# Editing a minibinder against a halobacterial DUF3291 protein

The starting design was a three-helix, 65-residue minibinder, set against a DUF3291 domain-containing protein from Halobacteria. All structures and binding outcomes here came from computation, and none from measurement.

Target: MDFAWKSFVEPDPQSELQGVVGYLHPLRYRTVPRVLWRTREIEAQLAESSGLIGYALRAKLPQKQFWAVAAWESDESLQTFVESNPHAEVRTALKREMEESWFQRFEVSGEEVPLDIDEALERV

Starting design: DEDEYTKEEDEALYEFIKNYFPDLSEDDLKKKYLAMLEVAEDDGEFKDDEDFEKEVIKRYKKLNQ

Structure prediction before any mutation:
Amino acid sequence: MDFAWKSFVEPDPQSELQGVVGYLHPLRYRTVPRVLWRTREIEAQLAESSGLIGYALRAKLPQKQFWAVAAWESDESLQTFVESNPHAEVRTALKREMEESWFQRFEVSGEEVPLDIDEALERV
Amino acid sequence: DEDEYTKEEDEALYEFIKNYFPDLSEDDLKKKYLAMLEVAEDDGEFKDDEDFEKEVIKRYKKLNQ
Repeated sequence: MDFAWKSFVEPDPQSELQGVVGYLHPLRYRTVPRVLWRTREIEAQLAESSGLIGYALRAKLPQKQFWAVAAWESDESLQTFVESNPHAEVRTALKREMEESWFQRFEVSGEEVPLDIDEALERV
Repeated sequence: DEDEYTKEEDEALYEFIKNYFPDLSEDDLKKKYLAMLEVAEDDGEFKDDEDFEKEVIKRYKKLNQ
């Protein structure tokens, strides 16, 4: 199930942006409601985060698979978000409950927004 | 008693199920939500969305009886 790109800023097409794509795969179905709840908290944080261009999510509930893609004005703005709560606390709380989890960064231009998860996955 | 879901976790799962099954009535959503909690006790993975829906429907019918 794909959630549409949520746009916060229309970037200059020529601007250099920091993209990020991530993946979460819980060990157990028991973790899934917690992932869903924490995602709502992180979406609220994203909505207040300086430098966010936009983001999109994907979830495959039967497979316990979750993806996120986002574009940020700079690496610094992305890093500030990652180090801020609730994201920092959620990362710590969920760390031991994942079979696999990762996030990777990549450079994009403003004209490449909205980002697509499948295209982002090919870059990393 | 095993791990219970918090109110926040239950609400987040219920909201997600509404988006996953957009054509269901509110009463049917509540029943599928309860069936989803039973599926969450399984340590397996489903092959695809169709297999997942079949299991949810099966458990939902059990809850109706």

The binder's first helix and the loop before it lay along the target's Pro33, Leu36 and Trp37, with binder Phe16 reaching toward target Phe3 and Leu61. Farther along the binder, Phe46 and Phe52 covered target Tyr29, Leu61 and Pro62. Each trial edited the template, meaning the best design so far.

## 1. Y5I, E8Q and A12L

Binder Tyr5 rested on target Arg30 and Pro33, Glu8 on Trp37, and Ala12 on Leu36 and Trp37. The binder bearing these edits was predicted to stick less well than the template. It could not be placed reliably. Leucine may have crowded a spot suited to alanine, though any of the edits could have been responsible.

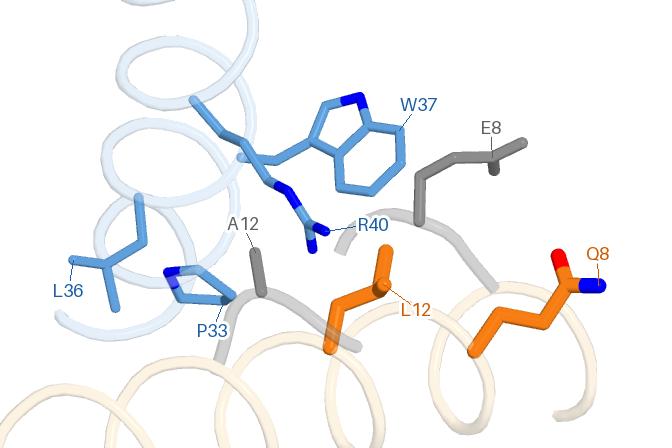
A12L and E8Q near target Pro33, Leu36, Trp37 and Arg40, with old side chains gray, new ones orange and target residues blue. Each close-up shows one of several predicted models, with close polar atoms joined by dashes; a bond that most other predictions lack is treated as absent in the text.

## 2. Y5F and N19A

Binder Tyr5 lay against target Arg30 and Pro33, while Asn19, in the first helix, grazed Met1 and Phe3. The predicted outcome was a more stable complex, and both edits were kept. Phe5 held the same contacts without a hydroxyl, and Ala19 just brushed Met1. Alanine may have steadied the helix, but neither edit was tested alone.

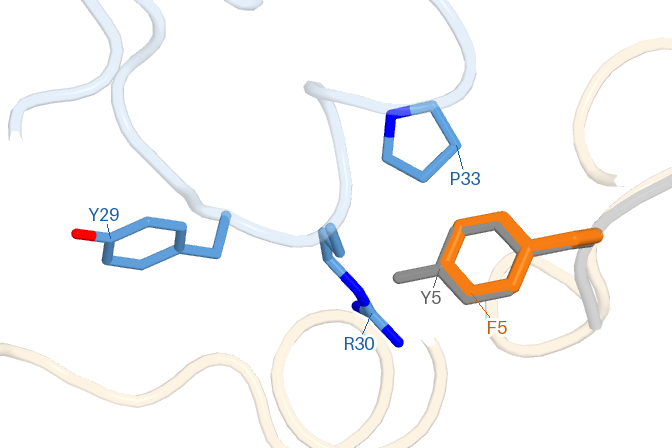
Y5F beside target Tyr29, Arg30 and Pro33.

## 3. T6S, E8K and F46I

Binder Thr6 had no lasting target contact, Glu8 leaned on target Trp37, and the loop residue Phe46 covered Tyr29. Together the edits were likely a setback, and were dropped. No dependable pose emerged. One possible cause was the positive charge brought toward an arginine-rich target helix.

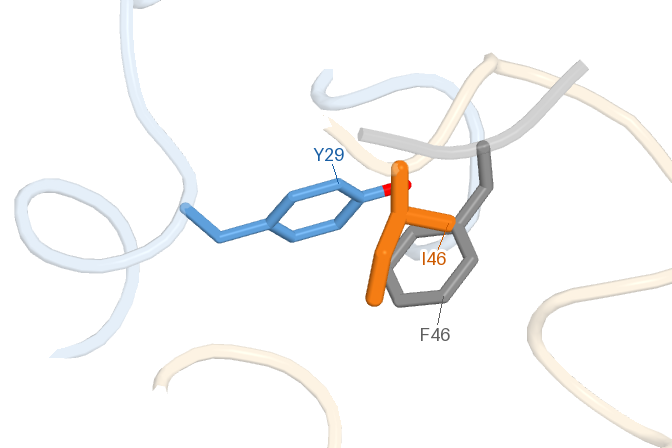
F46I near target Tyr29, with the variant laid onto the earlier pose.

## 4. F21Y and F46I

Binder Phe21, in a loop, made no steady contact, and Phe46 sat on target Tyr29. This pair likely favored complex formation, and joined the template. Tyr21 grazed target Pro62, Ile46 still covered Tyr29, and binder Asp49 and Glu53 gained contacts with Gln63 and Pro62, respectively. Position 46 apparently did not need a ring.

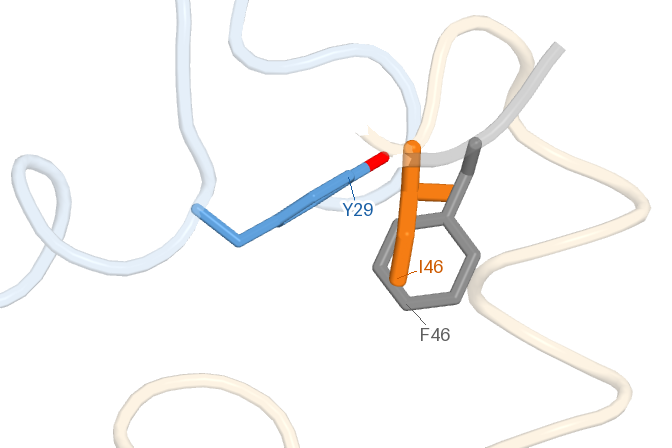
F46I beside target Tyr29, with the old binder laid onto the new pose.

## 5. Y20K and D48Y

Binder Tyr20, in the first helix, touched target Met1, Ala59, Leu61 and Pro62, and hydrogen-bonded to the Leu61 backbone. Asp48, in a loop, skimmed Tyr29. The mutant was expected to bind less avidly than the template. Lys20 kept only Met1, and binder Asp49 lost target Gln63. Tyr48 settled against Tyr29, but that and other gains probably could not replace the lost ring and hydrogen bond.

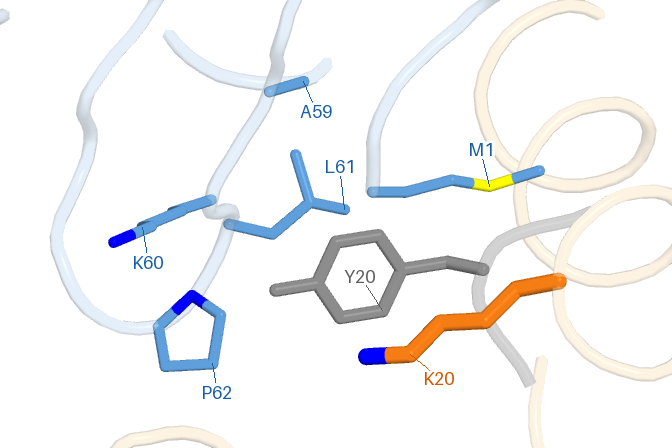
Y20K near target Met1, Ala59, Lys60, Leu61 and Pro62.

## 6. E45D

Binder Glu45, in a loop, had no steady target contact by this stage. The binder bearing E45D was predicted to stick about as well as the template, which stayed unchanged. Asp45 made no contact either, so shortening the side chain while keeping its charge presumably mattered little.

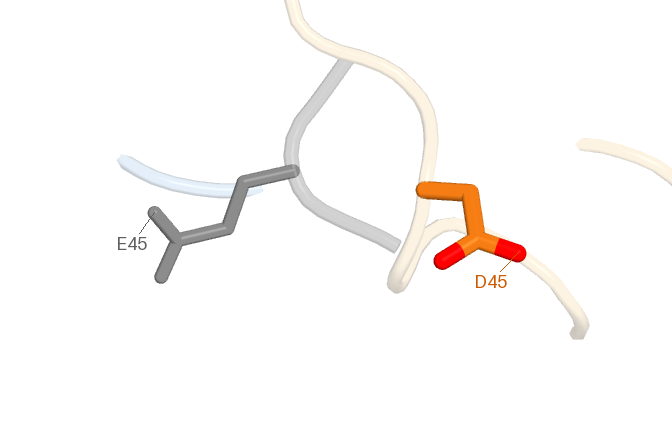
E45D, with the old binder laid onto the new pose and no target residue close enough to draw.

## 7. M36I

Binder Met36, in the second helix, lay against target Leu61. The computed outcome was a stabilized complex, and M36I was carried forward. Ile36 kept that contact, and binder Phe52 now met Leu61 too. The stiffer, branched side chain may have organized this hydrophobic cluster better.

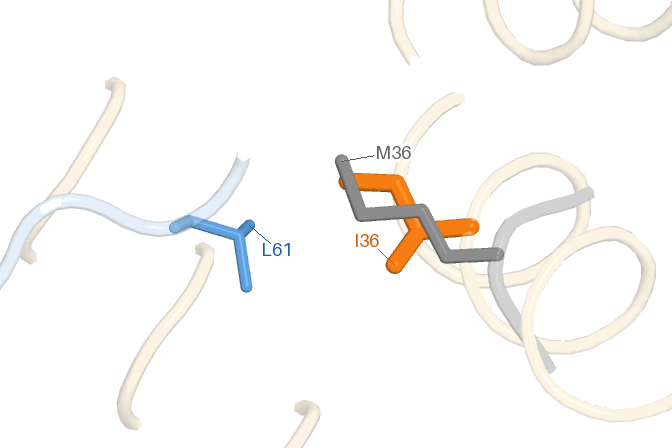
M36I against target Leu61.

## 8. E15W and F16D

In the binder's first helix, Glu15 brushed target Arg40, while Phe16 nestled among Phe3, Leu36, Ala59 and Leu61. The pair was likely a large setback. The model found no convincing placement. Putting a charge into that hydrophobic patch was the likeliest cause, although the bulky tryptophan could have contributed.

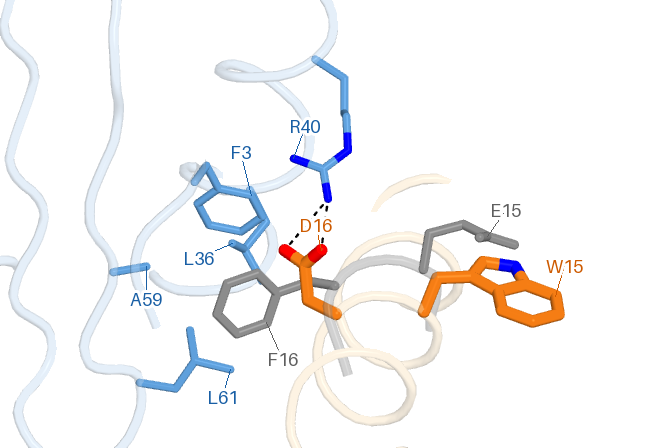
F16D and E15W near target Phe3, Leu36, Arg40, Ala59 and Leu61.

## 9. E9D, A12M and A19I

Binder Glu9 lay on target Pro33 and Trp37 and formed a salt bridge with Arg34. Ala12 touched Leu36 and Trp37, and Ala19 grazed Met1 and Phe3. These edits likely disfavored complex formation strongly. The pose was again uncertain. Aspartate may have been too short for the bridge, or the larger residues may have pushed the helix away.

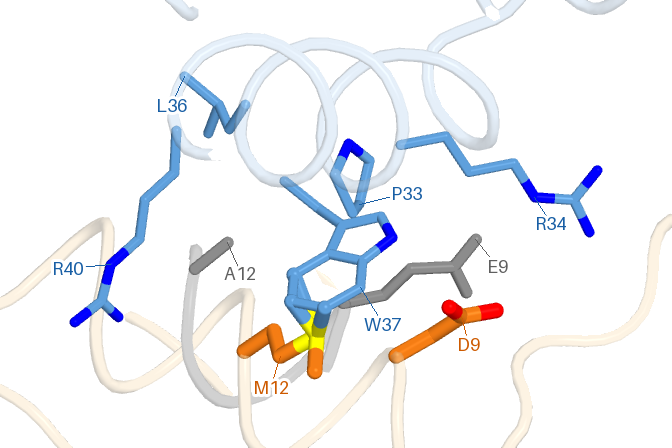
E9D and A12M near target Pro33, Arg34, Leu36, Trp37 and Arg40.

## 10. D1E and A40N

Binder Asp1 had no regular contact, and Ala40, in the second helix, lightly touched target Tyr29 and Arg30. The mutant was expected to bind far less avidly than the template. Neither new residue held on to the target. So small a contact change hardly explained the drop, though asparagine may have disturbed the helix.

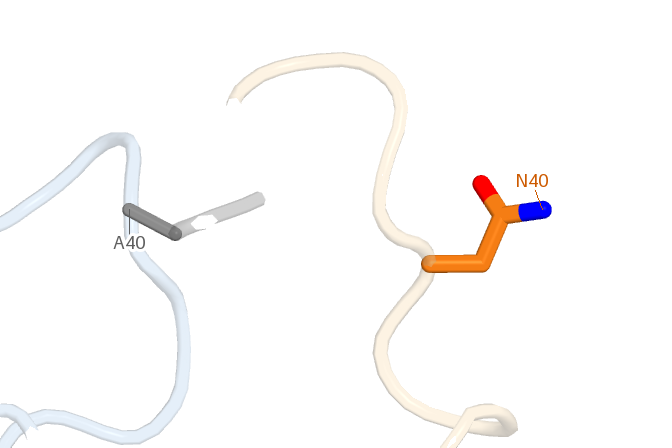
A40N, with the old binder laid onto the new pose and no target residue close enough to draw.

## 11. E41A

Binder Glu41, in the second helix, hydrogen-bonded through its backbone to target Arg30. The binder bearing E41A was predicted to stick better, and became the template. Ala41 only grazed Arg30, but binder Ala40 gained a backbone hydrogen bond with it. Binder Asp43 traded a bond to the Tyr29 backbone for a salt bridge with Arg30. The smaller side chain perhaps let this stretch settle more favorably.

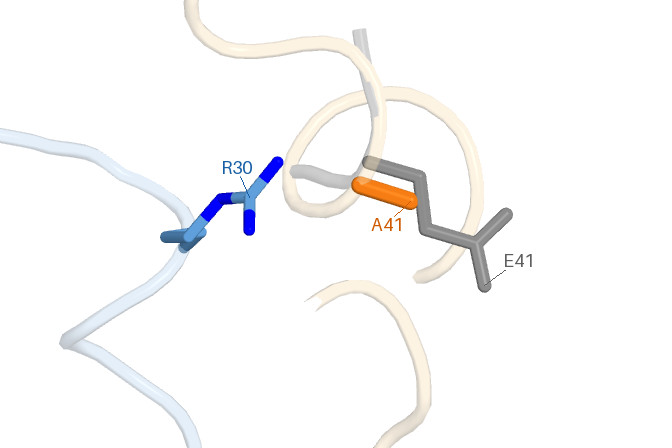
E41A beside target Arg30.

## 12. E8K, L13V and L63K

Binder Glu8 touched target Trp37 and Leu13 touched Leu36, while Leu63, in the third helix, had no steady contact. The predicted outcome was a greatly destabilized complex. Lys8 stayed on Trp37, Val13 met Pro33 instead, and Lys63 made no contact. Despite gains elsewhere, binder Tyr20 lost its bond to target Leu61 and Ala40 its bond to Arg30, suggesting that the binder had shifted.

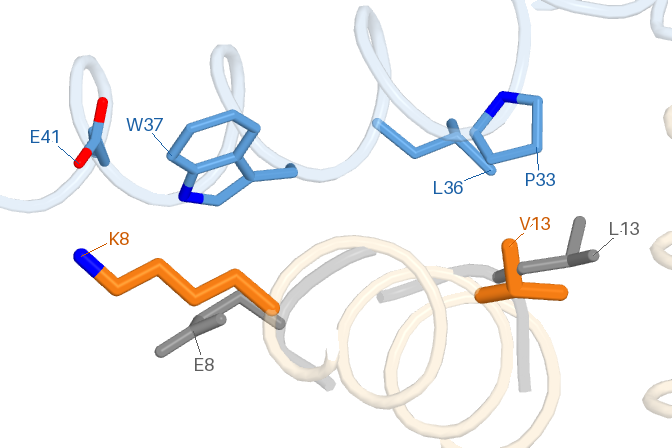
L13V and E8K near target Pro33, Leu36, Trp37 and Glu41.

## 13. I17S, L29T and D49A

Binder Ile17 skimmed target Leu61, and Leu29 had no lasting contact. Asp49, in the third helix, lay on Pro62 and hydrogen-bonded to Gln63. The set was likely an improvement, and was kept. Ser17 and Thr29 made no steady contact, while Ala49 touched both partners without the bond. Binder Pro22 gained target Met1, and Asp43 swapped its Arg30 bridge back for the Tyr29 backbone. These contacts did not clearly explain the gain.

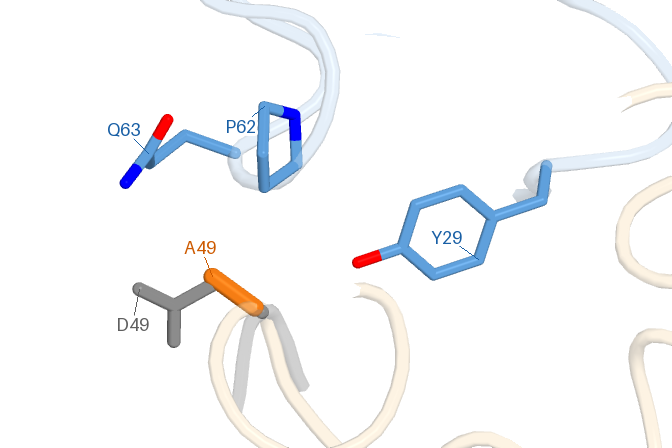
D49A near target Tyr29, Pro62 and Gln63.

## 14. E8K and L63K

Binder Glu8 rested on target Trp37, and Leu63 had no steady partner. The pair likely disfavored complex formation by a wide margin. Lys8 kept Trp37 and Lys63 gained nothing, but binder Ala19 lost target Phe3, and Tyr20 lost Ala59 and its bond to Leu61. The charge reversal may have displaced the first helix, or losing Leu63 may have loosened the fold.

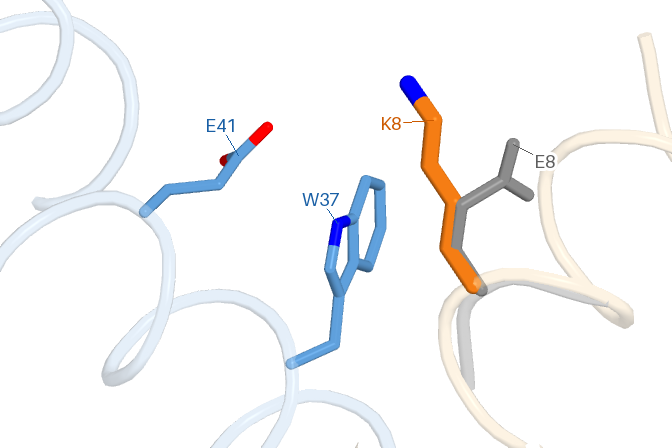
E8K near target Trp37 and Glu41.

## 15. D1S

Binder Asp1, at the chain's tip, made no steady contact. The D1S mutant was expected to bind much as the template did, and was not adopted. Ser1 formed hydrogen bonds with target Arg30, but bonds from an exposed, probably mobile terminus may have been worth little.

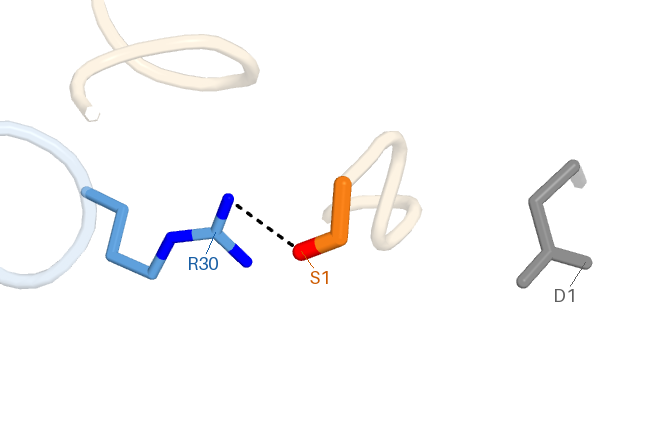
D1S beside target Arg30, with the old binder laid onto the new pose.

## 16. K30N and V39T

Neither Lys30 nor Val39, both in the binder's second helix, touched the target consistently. The binder bearing these edits was predicted to stick far less well than the template. Its position could not be trusted, so contacts offered no explanation. Asparagine and threonine are modest helix formers, and may have weakened the fold.

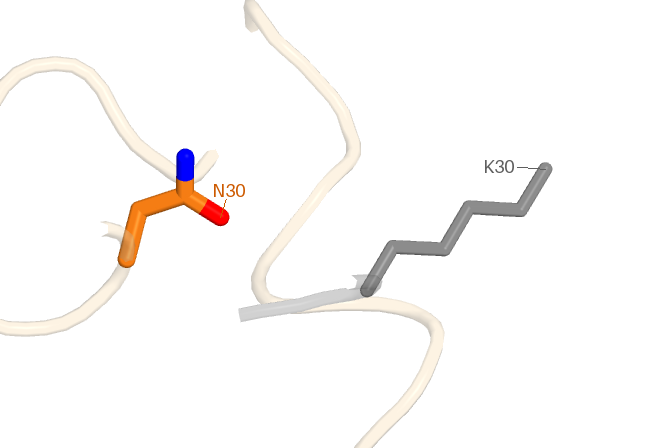
K30N, with the variant laid onto the earlier pose and no target residue close enough to draw.

## 17. E8K, L34A and Y60F

Binder Glu8 leaned on target Trp37, while Leu34 and Tyr60, in the second and third helices, had no steady contacts. The computed outcome was a much less stable complex. Lys8 remained on Trp37 and the other two stayed off the target, but binder Tyr20 lost Ala59 and Leu61. That recurring loss cast suspicion on E8K, although it was never tested alone.

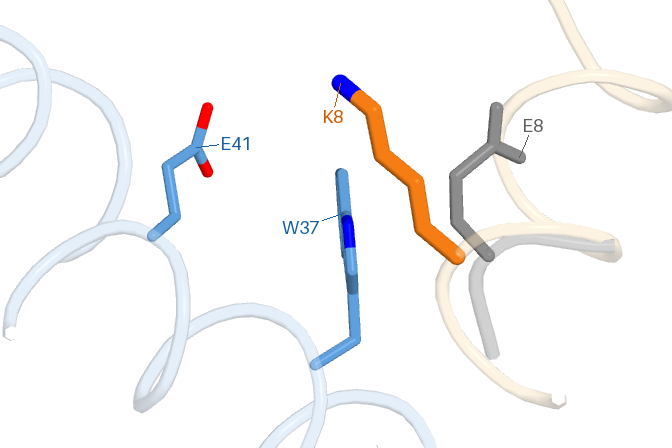
E8K beside target Trp37 and Glu41.

## What this target wants from a binder

The best design came from trial 13 and carried Y5F, I17S, N19A, F21Y, L29T, M36I, E41A, F46I and D49A. It was predicted to bind far better than the start, with a confidently modelled interface.

Final design: DEDEFTKEEDEALYEFSKAYYPDLSEDDTKKKYLAILEVAADDGEIKDAEDFEKEVIKRYKKLNQ

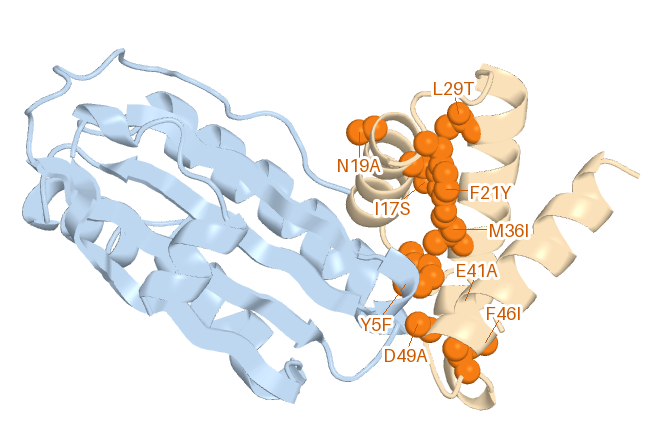
The whole final complex, with the target pale blue, the binder pale orange and side chains that differ from the start as orange spheres.

The predictions favored a hydrophobic center. Binder Phe16 filled the patch around target Phe3, Leu36 and Leu61, while Tyr20 supplied both a ring and a hydrogen bond to the Leu61 backbone. Binder Ile36, Ile46 and Phe52 extended the cover over target Leu61, Tyr29 and Pro62, and Phe5 rested on Arg30 and Pro33.

Around that center, they favored acidic and small side chains. Binder Glu8 lay on target Trp37, Glu9 paired with Arg34, and Asp43 ended up paired with Arg28. Alanine suited binder positions 12, 19, 40, 41 and 49, though only E41A was tested alone.

The designs that fared worse suggested avoiding charge at binder positions 16 and 20, lysine at 8, bulk at 12, and poor helix formers in the second helix. Each of those warnings rested on combined edits, and so remained an inference.